# A helical minibinder against a SnoaL-like domain-containing protein

The target is a SnoaL-like domain-containing protein from Actinomycetes.

Target sequence: MATFEPTSDIDKHAELYAQVLNSGDAEALNALYTEDAIAVWEPDQPLTGAARKAALAEFLTMNPVMTAKTRESYVTGDTALLFVDWTMEIDTPDGRRSDSGVGVDVVRRGADGKWRHAVDSPYSGTK

Starting binder sequence: SSEEEERAYFRAIVRSAAYGAAFLAEAPPELREKLRHAIKTGDIELIEEGIRIAKGHPGNPHARRLAEHLEKLLEAVKRRRAAQ

Structure prediction before any mutation:
């Protein structure tokens, strides 16, 4: 299995996230989040802390396959706002099913110079 | 449209699994496997049982959202079965 680490290149973060998600490695994927990160997988009810990690691990059991492409990237200091076009395919009772959307993500550069999700909001740019 | 219904089905599956995992973070492993099995199979009776379990734990901070998404999943599964 490939070994993945966060990147210092903001323009590679979204594609790296998809690669790590596709590997199924929950520990590696969690390393792409800040410890205090929130996941806004639906409006008004973010998943945080242990709940966020549990939800992500459960999602990986659906054998997801993701593509991601940064549409827009805005950087100020150690904060980035990304608009990310993504596709996602998962196992369901009726076979493989897919969805797509535009994520609006806040990404933070840590003391190690590496970018990690601080706010994971996969539908916020979707009309 | 049927595209909107497909997206709703996808999202109900994912959100039920996510809030189920959050709800069950400290639950016995057998309950977690039961909910996972219900979602992965689309088993109507098991989904209905999951809803009852979630509603029976109103003090759990994820219970309401879990119940809401399982209800959406249940409706989606019933609709898909009726169309087959």

Every structure here, and every verdict on binding, comes from a computational model judging predicted interfaces; nothing has been measured.

## Q45, the strand face and E42

The first variant carries R64L. The parent sequence, meaning the best design so far, is here the starting binder. Its R64 lies on helix 4 and makes only slight contact with the target's Q45. Carrying R64L, the complex is predicted to be about as stable as the parent. L64 has no lasting contact with the target. The likely reason is that there was little interaction to lose. The parent stays as it was.

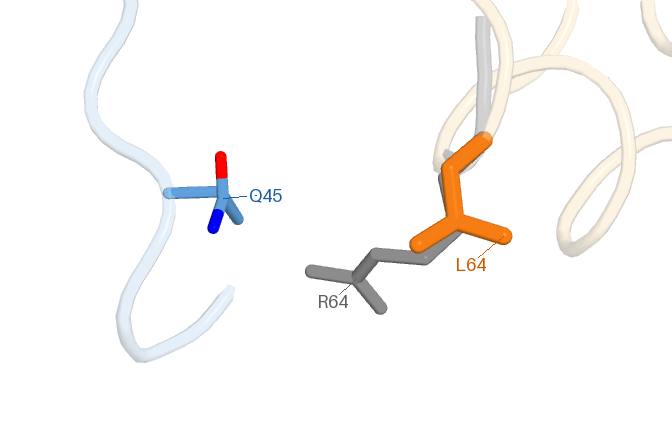
R64L on binder helix 4, with the old side chain in gray, the new one in orange and target residue Q45 in blue. Dashes in these pictures mark polar contacts in a single prediction; the text counts only contacts that most of the models share.

The next mutation is F10Y. F10 sits on helix 1, its ring against the target's M88, I90, R97, S98 and D99. Quick pass on F10Y: it seems to hurt predicted binding. Y10 keeps four of those neighbors but loses M88. The added hydroxyl probably suits this partly greasy surface less well than a plain ring. The parent is unchanged.

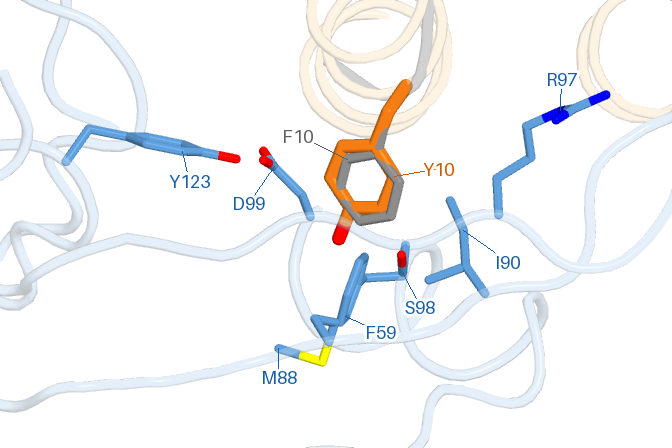
F10Y on binder helix 1, with target residues F59, M88, I90, R97, S98, D99 and Y123.

F10L/A17V returns to the same spot and adds a second helix 1 position. F10 has the contacts just described, while A17 only grazes E58 and M62. Predicted binding strength for this variant seems level with the parent's. L10 keeps only R97 and D99, whereas V17 now sits firmly against E58 and M62, and R11 gains an H-bond to the backbone of S100. The gains may offset what the smaller L10 gives up, but the pair can't be separated. The parent carries on.

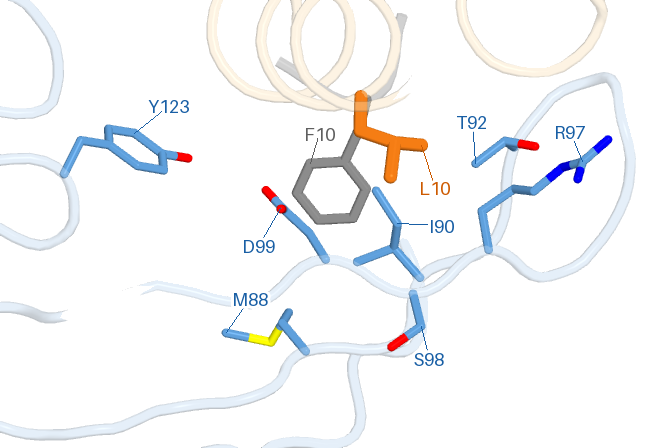
F10L on binder helix 1, with target residues M88, I90, T92, R97, S98, D99 and Y123.

R65K/H69M moves to helix 4. R65 forms a salt bridge with the target's E42 and also contacts Q45; H69 H-bonds to E42 and rests against it. The binder with both mutations should, by prediction, bind the target about as avidly as the parent. K65 still touches E42 and Q45 but pairs its charge with D44, and R15 on helix 1 takes up a salt bridge with E42. M69 keeps contact with E42 without the H-bond. Keeping a long positive side chain at 65 may be what preserves binding in this acidic corner. The parent remains in place.

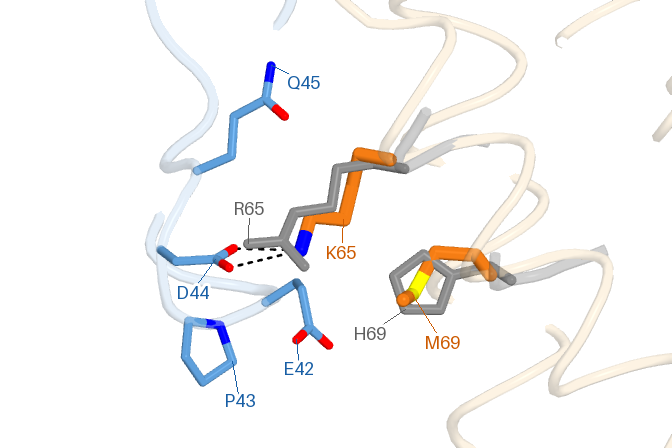
R65K/H69M on binder helix 4, with target residues E42, P43, D44 and Q45.

## The A54 patch, D99 and the W41 loop

A21K changes a small residue on the buried side of helix 1, where A21 lies against the target's A54 and E58. Should A21K be adopted, the target is predicted to be held much more weakly. K21 does gain a salt bridge with E58, yet neighboring A22 loses A51. A long side chain is probably too bulky where two helices meet closely, and the new charge pair doesn't make up for it. The parent doesn't change.

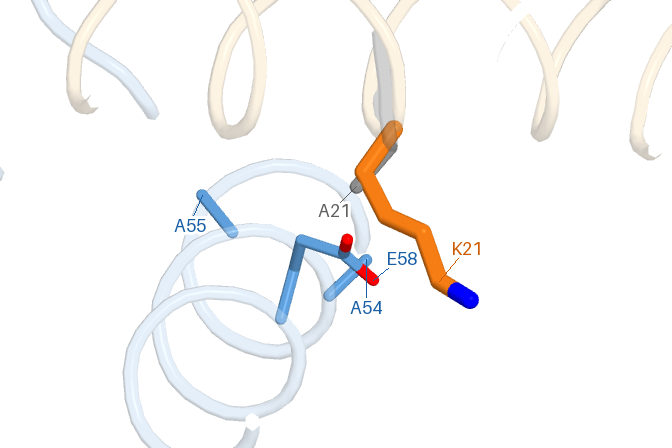
A21K on binder helix 1, with target residues A54, A55 and E58.

R11M/H69L replaces two polar residues. R11, on helix 1, has a salt bridge with D99 and contacts Y123; H69, on helix 4, H-bonds to E42. The R11M/H69L substitution strongly enhances predicted affinity for the target. M11 keeps Y123, and R7 takes over the salt bridge with D99 while also H-bonding to the backbone of S100. L69 has only light contact with E42, which R15 now engages through a salt bridge. Methionine may suit the aromatic Y123 better than arginine does, but the two mutations' shares are unknown. This variant becomes the parent sequence, with M11 and L69.

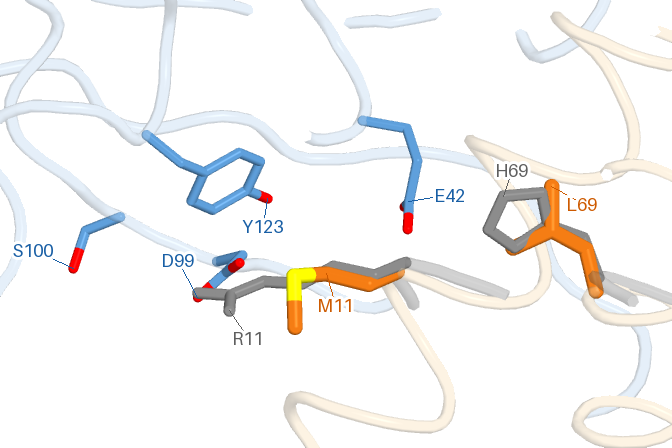
R11M/H69L, with target residues E42, D99, S100 and Y123.

Y19A/A21H works on helix 1. Y19 lies against W41, E42, Q45 and L47 and H-bonds to the backbone of E42 and Q45; A21 touches A54 and E58. Carrying Y19A/A21H, the complex is predicted to be much less stable than the parent. The model doesn't settle on a reliable placement for the binder, so no new contacts can be read. Losing a large aromatic side chain while adding bulk at 21 could both contribute. The parent is retained.

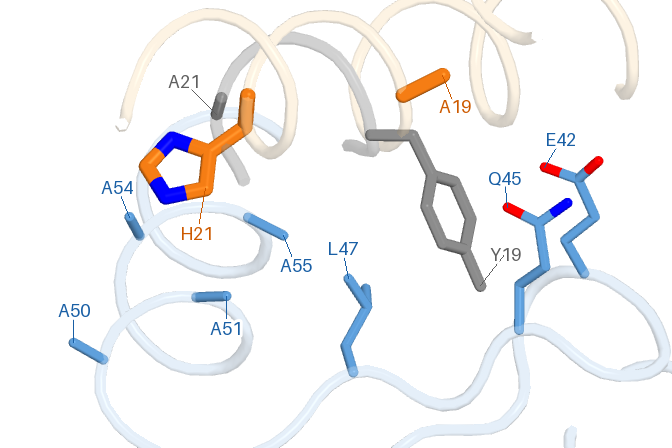
Y19A/A21H on binder helix 1, with target residues E42, Q45, L47, A50, A51, A54 and A55.

A25E sits in the loop after helix 1, where A25 makes slight contact with A50 and A54. Quick pass on A25E: it seems to hurt predicted binding badly. E25 rests against A50, but R36 and K40 on helix 2 both lose contact with T61. A charged group beside alanines may be poorly accommodated, though the contacts give no full explanation for so large a drop. The parent holds.

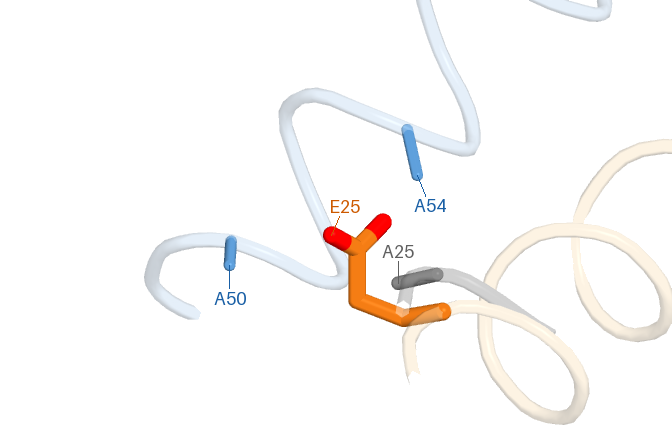
A25E in the binder loop after helix 1, with target residues A50 and A54.

## Y123, E42, D94, E58 and D99

M11Q/R65E pairs a helix 1 position with one on helix 4. M11 contacts Y123; R65 holds E42 in a salt bridge and touches Q45. Predicted binding strength for this variant seems far lower than the parent's. Q11 still meets Y123, but E65 now places a negative charge near the negative E42, and helix 2 loses contacts around T61. Repulsion at 65 is the plainest explanation, though M11Q may add to it. The parent stays.

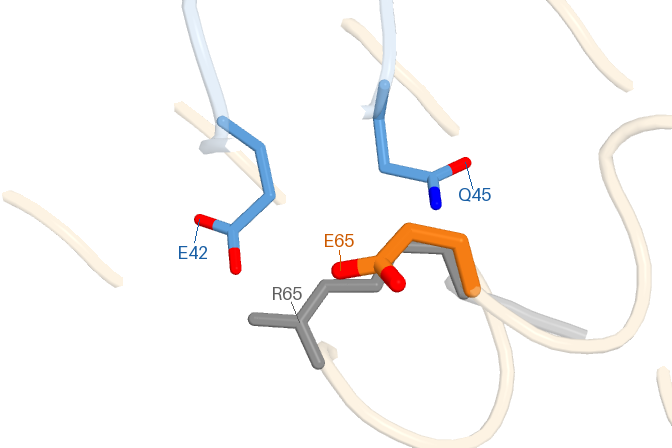
R65E on binder helix 4, with target residues E42 and Q45.

Y9H/H62S again joins helices 1 and 4. Y9 contacts D94 and H-bonds to it; H62 lightly touches P46, L47 and A51. The binder with Y9H/H62S should, by prediction, bind the target far less avidly than the parent. H9 shifts to R97 and loses D94, while S62 has no lasting contact. I13 also loses M62. Histidine's smaller ring, without tyrosine's hydroxyl, may not replace the D94 contact, but H62S could share the blame. The parent is kept.

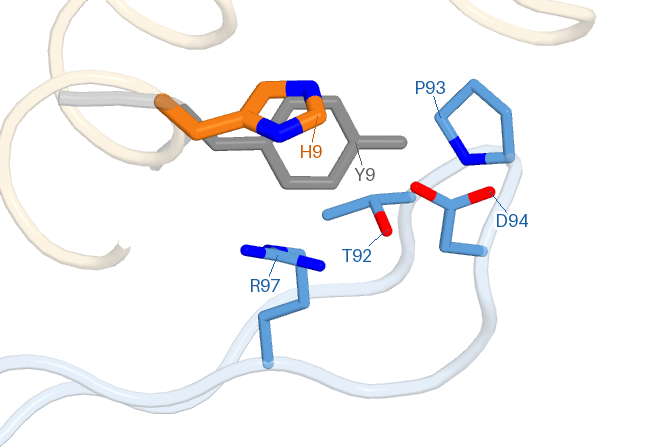
Y9H on binder helix 1, with target residues T92, P93, D94 and R97.

R36A trims helix 2, where R36 forms a salt bridge with E58 and touches T61. Should R36A be adopted, the target is predicted to be held about equally tightly. A36 only skims E58, and K40 exchanges its H-bond to the backbone of T61 for one to the T61 side chain. This charge pair probably adds little overall, perhaps because water can compete for it. The parent remains as before.

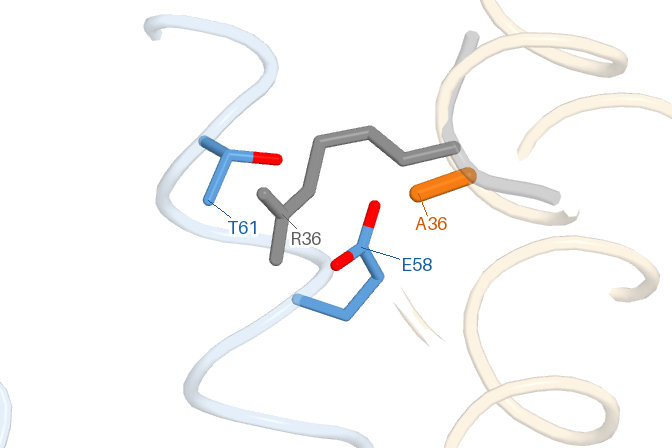
R36A on binder helix 2, with target residues E58 and T61.

R7E reverses a charge near the start of helix 1. R7 has a salt bridge with D99 and an H-bond to the backbone of S100. The R7E substitution enhances predicted affinity for the target. E7 sits near the like-charged D99 but forms a salt bridge with K127. That new pair may help, yet the contacts don't fully explain why it should outweigh what was lost. E7 joins the parent sequence.

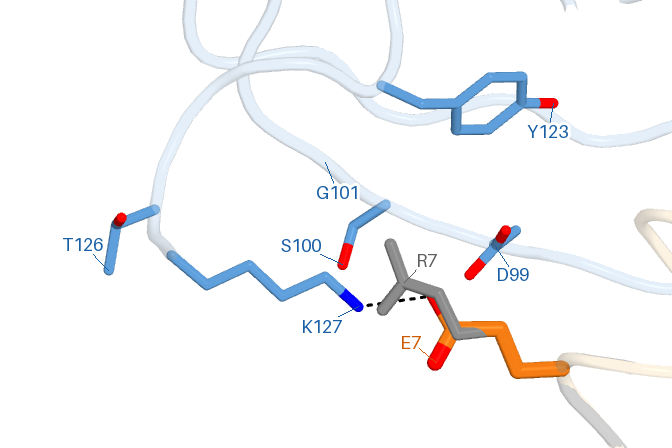
R7E on binder helix 1, with target residues D99, S100, G101, Y123, T126 and K127.

## The E42 corner, the middle of helix 1 and the A50 edge

R65H tests the helix 4 position alone, against R65's salt bridge with E42 and contact with Q45. Carrying R65H, the complex is predicted to be much less stable than the parent. H65 keeps both neighbors and H-bonds to E42, while I13 trades T92 for P93. Histidine is shorter and usually uncharged, so it probably answers E42 less well than arginine. The parent is not replaced.

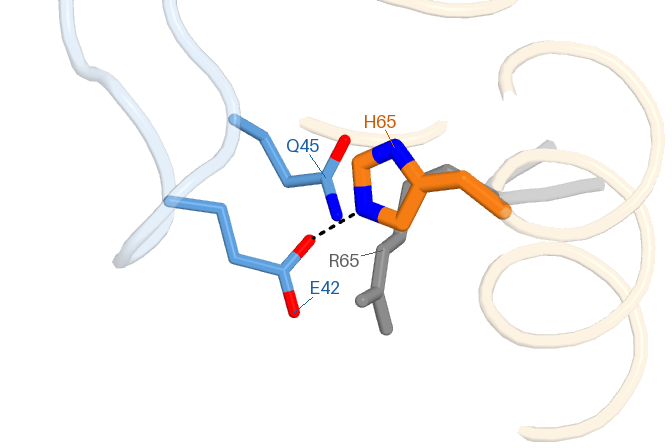
R65H on binder helix 4, with target residues E42 and Q45.

I13V/A18F changes two helix 1 residues facing the target. I13 fits against M62 and T92; A18 sits against W41. Quick pass on I13V/A18F: it seems to hurt predicted binding badly. V13 loses M62 and meets P93, while F18 reaches W41, A55 and F59. Around them, E7 loses K127, V14 loses W41 and R15 loses its salt bridge with E42. The larger F18 may force its neighbors to shift, but its effect can't be separated from I13V's. The parent goes forward untouched.

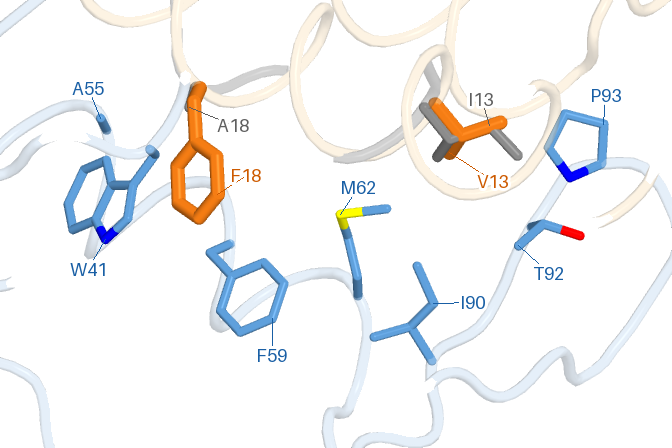
I13V/A18F on binder helix 1, with target residues W41, A55, F59, M62, I90, T92 and P93.

R15M/A25E brings back the loop mutation with a new partner. R15, on helix 1, has a salt bridge with E42 and an H-bond to the backbone of W41; A25 lightly touches A50 and A54. Predicted binding strength for this variant seems higher than the parent's. M15 lies against W41, E42 and Y123, E25 contacts both alanines, and R65 adds an H-bond to the backbone of P43. Methionine's greasy, flexible chain plausibly suits the two aromatics. E25 did badly earlier on a parent that still had R7 and R15, so its effect seems to depend on its surroundings. M15 and E25 enter the parent sequence.

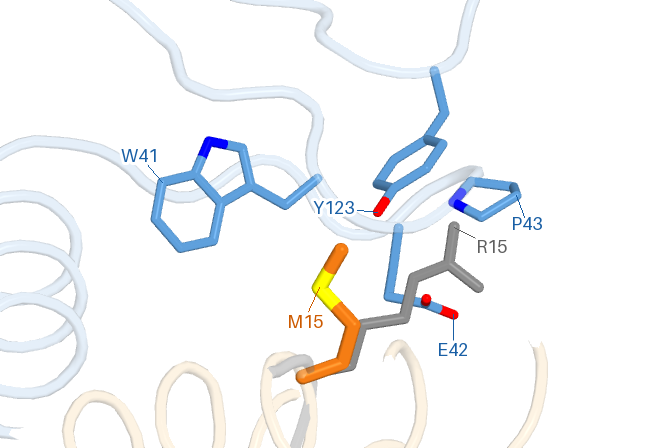
R15M on binder helix 1, with target residues W41, E42, P43 and Y123.

## M62, E42 and D99

A17Y enlarges a helix 1 residue that only skims E58 and M62. The binder with A17Y should, by prediction, bind the target less avidly than the parent. Y17 contacts both residues firmly, but I13 loses M62 and K40 loses its H-bond to the backbone of T61. The large ring probably crowds out contacts already in place. The parent is unaltered.

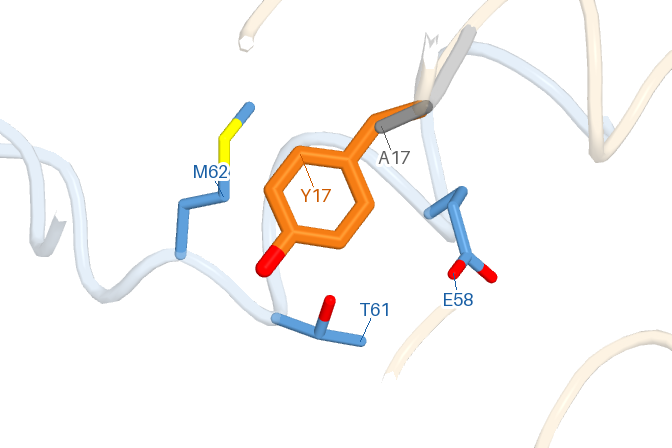
A17Y on binder helix 1, with target residues E58, T61 and M62.

L69M swaps one hydrophobic residue for another on helix 4, where L69 rests against E42. Should L69M be adopted, the target is predicted to be held about equally tightly. M69 touches E42 only lightly, and M15 loses Y123, while V14 regains W41. Similar size and polarity probably make the two side chains interchangeable here. The parent keeps L69.

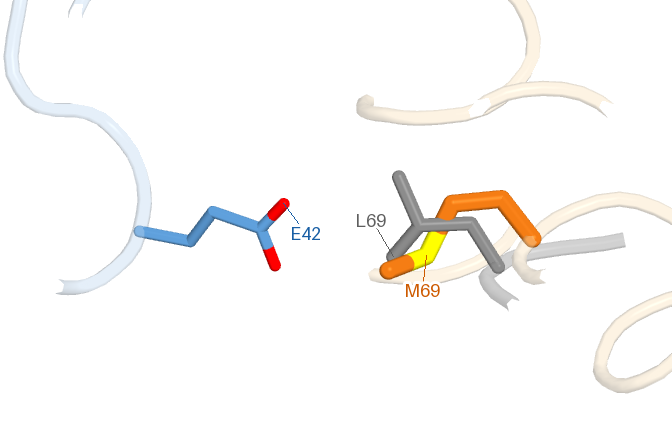
L69M on binder helix 4, with target residue E42.

E7H revisits the start of helix 1, where E7 lies against D99 despite their like charges. The E7H substitution is predicted to be neutral with respect to affinity for the target. H7 H-bonds to D99 and reaches Y123, but on helix 4, R65 loses the backbone of P43 and L69 loses E42. Relief of the charge clash may be balanced by those losses. The parent keeps E7.

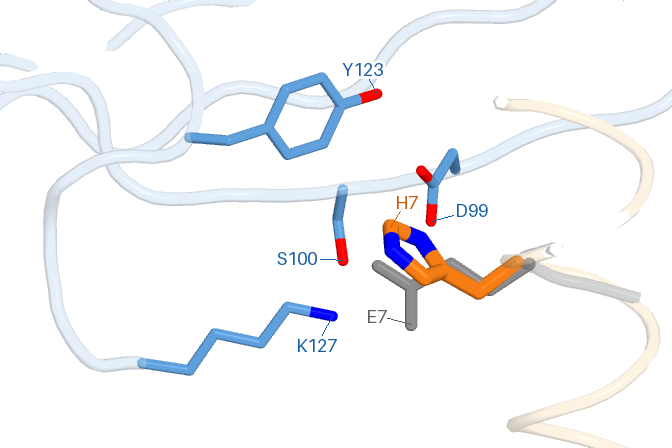
E7H on binder helix 1, with target residues D99, S100, Y123 and K127.

The best design overall is therefore the R15M/A25E variant, which differs from the starting binder by R7E, R11M, R15M, A25E and H69L. It is predicted to bind far better than the start.

Final binder sequence: SSEEEEEAYFMAIVMSAAYGAAFLEEAPPELREKLRHAIKTGDIELIEEGIRIAKGHPGNPHARRLAELLEKLLEAVKRRRAAQ

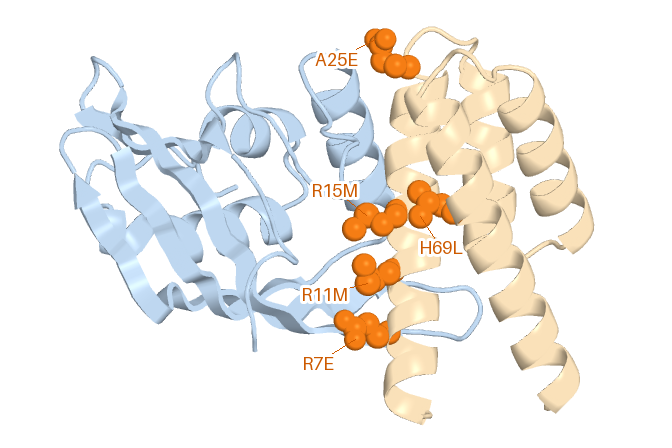
The whole final complex, with the target in pale blue, the binder in pale orange and the side chains that differ from the start as orange spheres.

## What this target wants from a binder

The predictions favor a helix 1 that is hydrophobic and aromatic in the middle, with small residues where it meets the target's A51 and A54. Position 10 prefers phenylalanine to tyrosine; leucine held level only alongside A17V. Y9, beside D94, and Y19, over the W41 to L47 loop, look worth keeping, although each was tested only with a second mutation. Methionine at 11 and 15 is favored near Y123 and W41, again on evidence from pairs.

Position 21 should stay alanine: lysine alone was costly, and histidine failed in company. Tyrosine is too much at 17, and phenylalanine at 18 is suspect.

On helix 4, position 65 needs a long, positive side chain for the acidic E42 corner. Arginine serves, lysine was tolerated beside H69M, and histidine and glutamate are best avoided. Position 69 accepts leucine or methionine.

Charge pairs elsewhere are less dependable guides. R36 can lose its salt bridge at no predicted cost, and position 7 favors glutamate or histidine over arginine despite the nearby D99. Glutamate at 25 should be judged only in its full context, since its predicted effect reversed between backgrounds.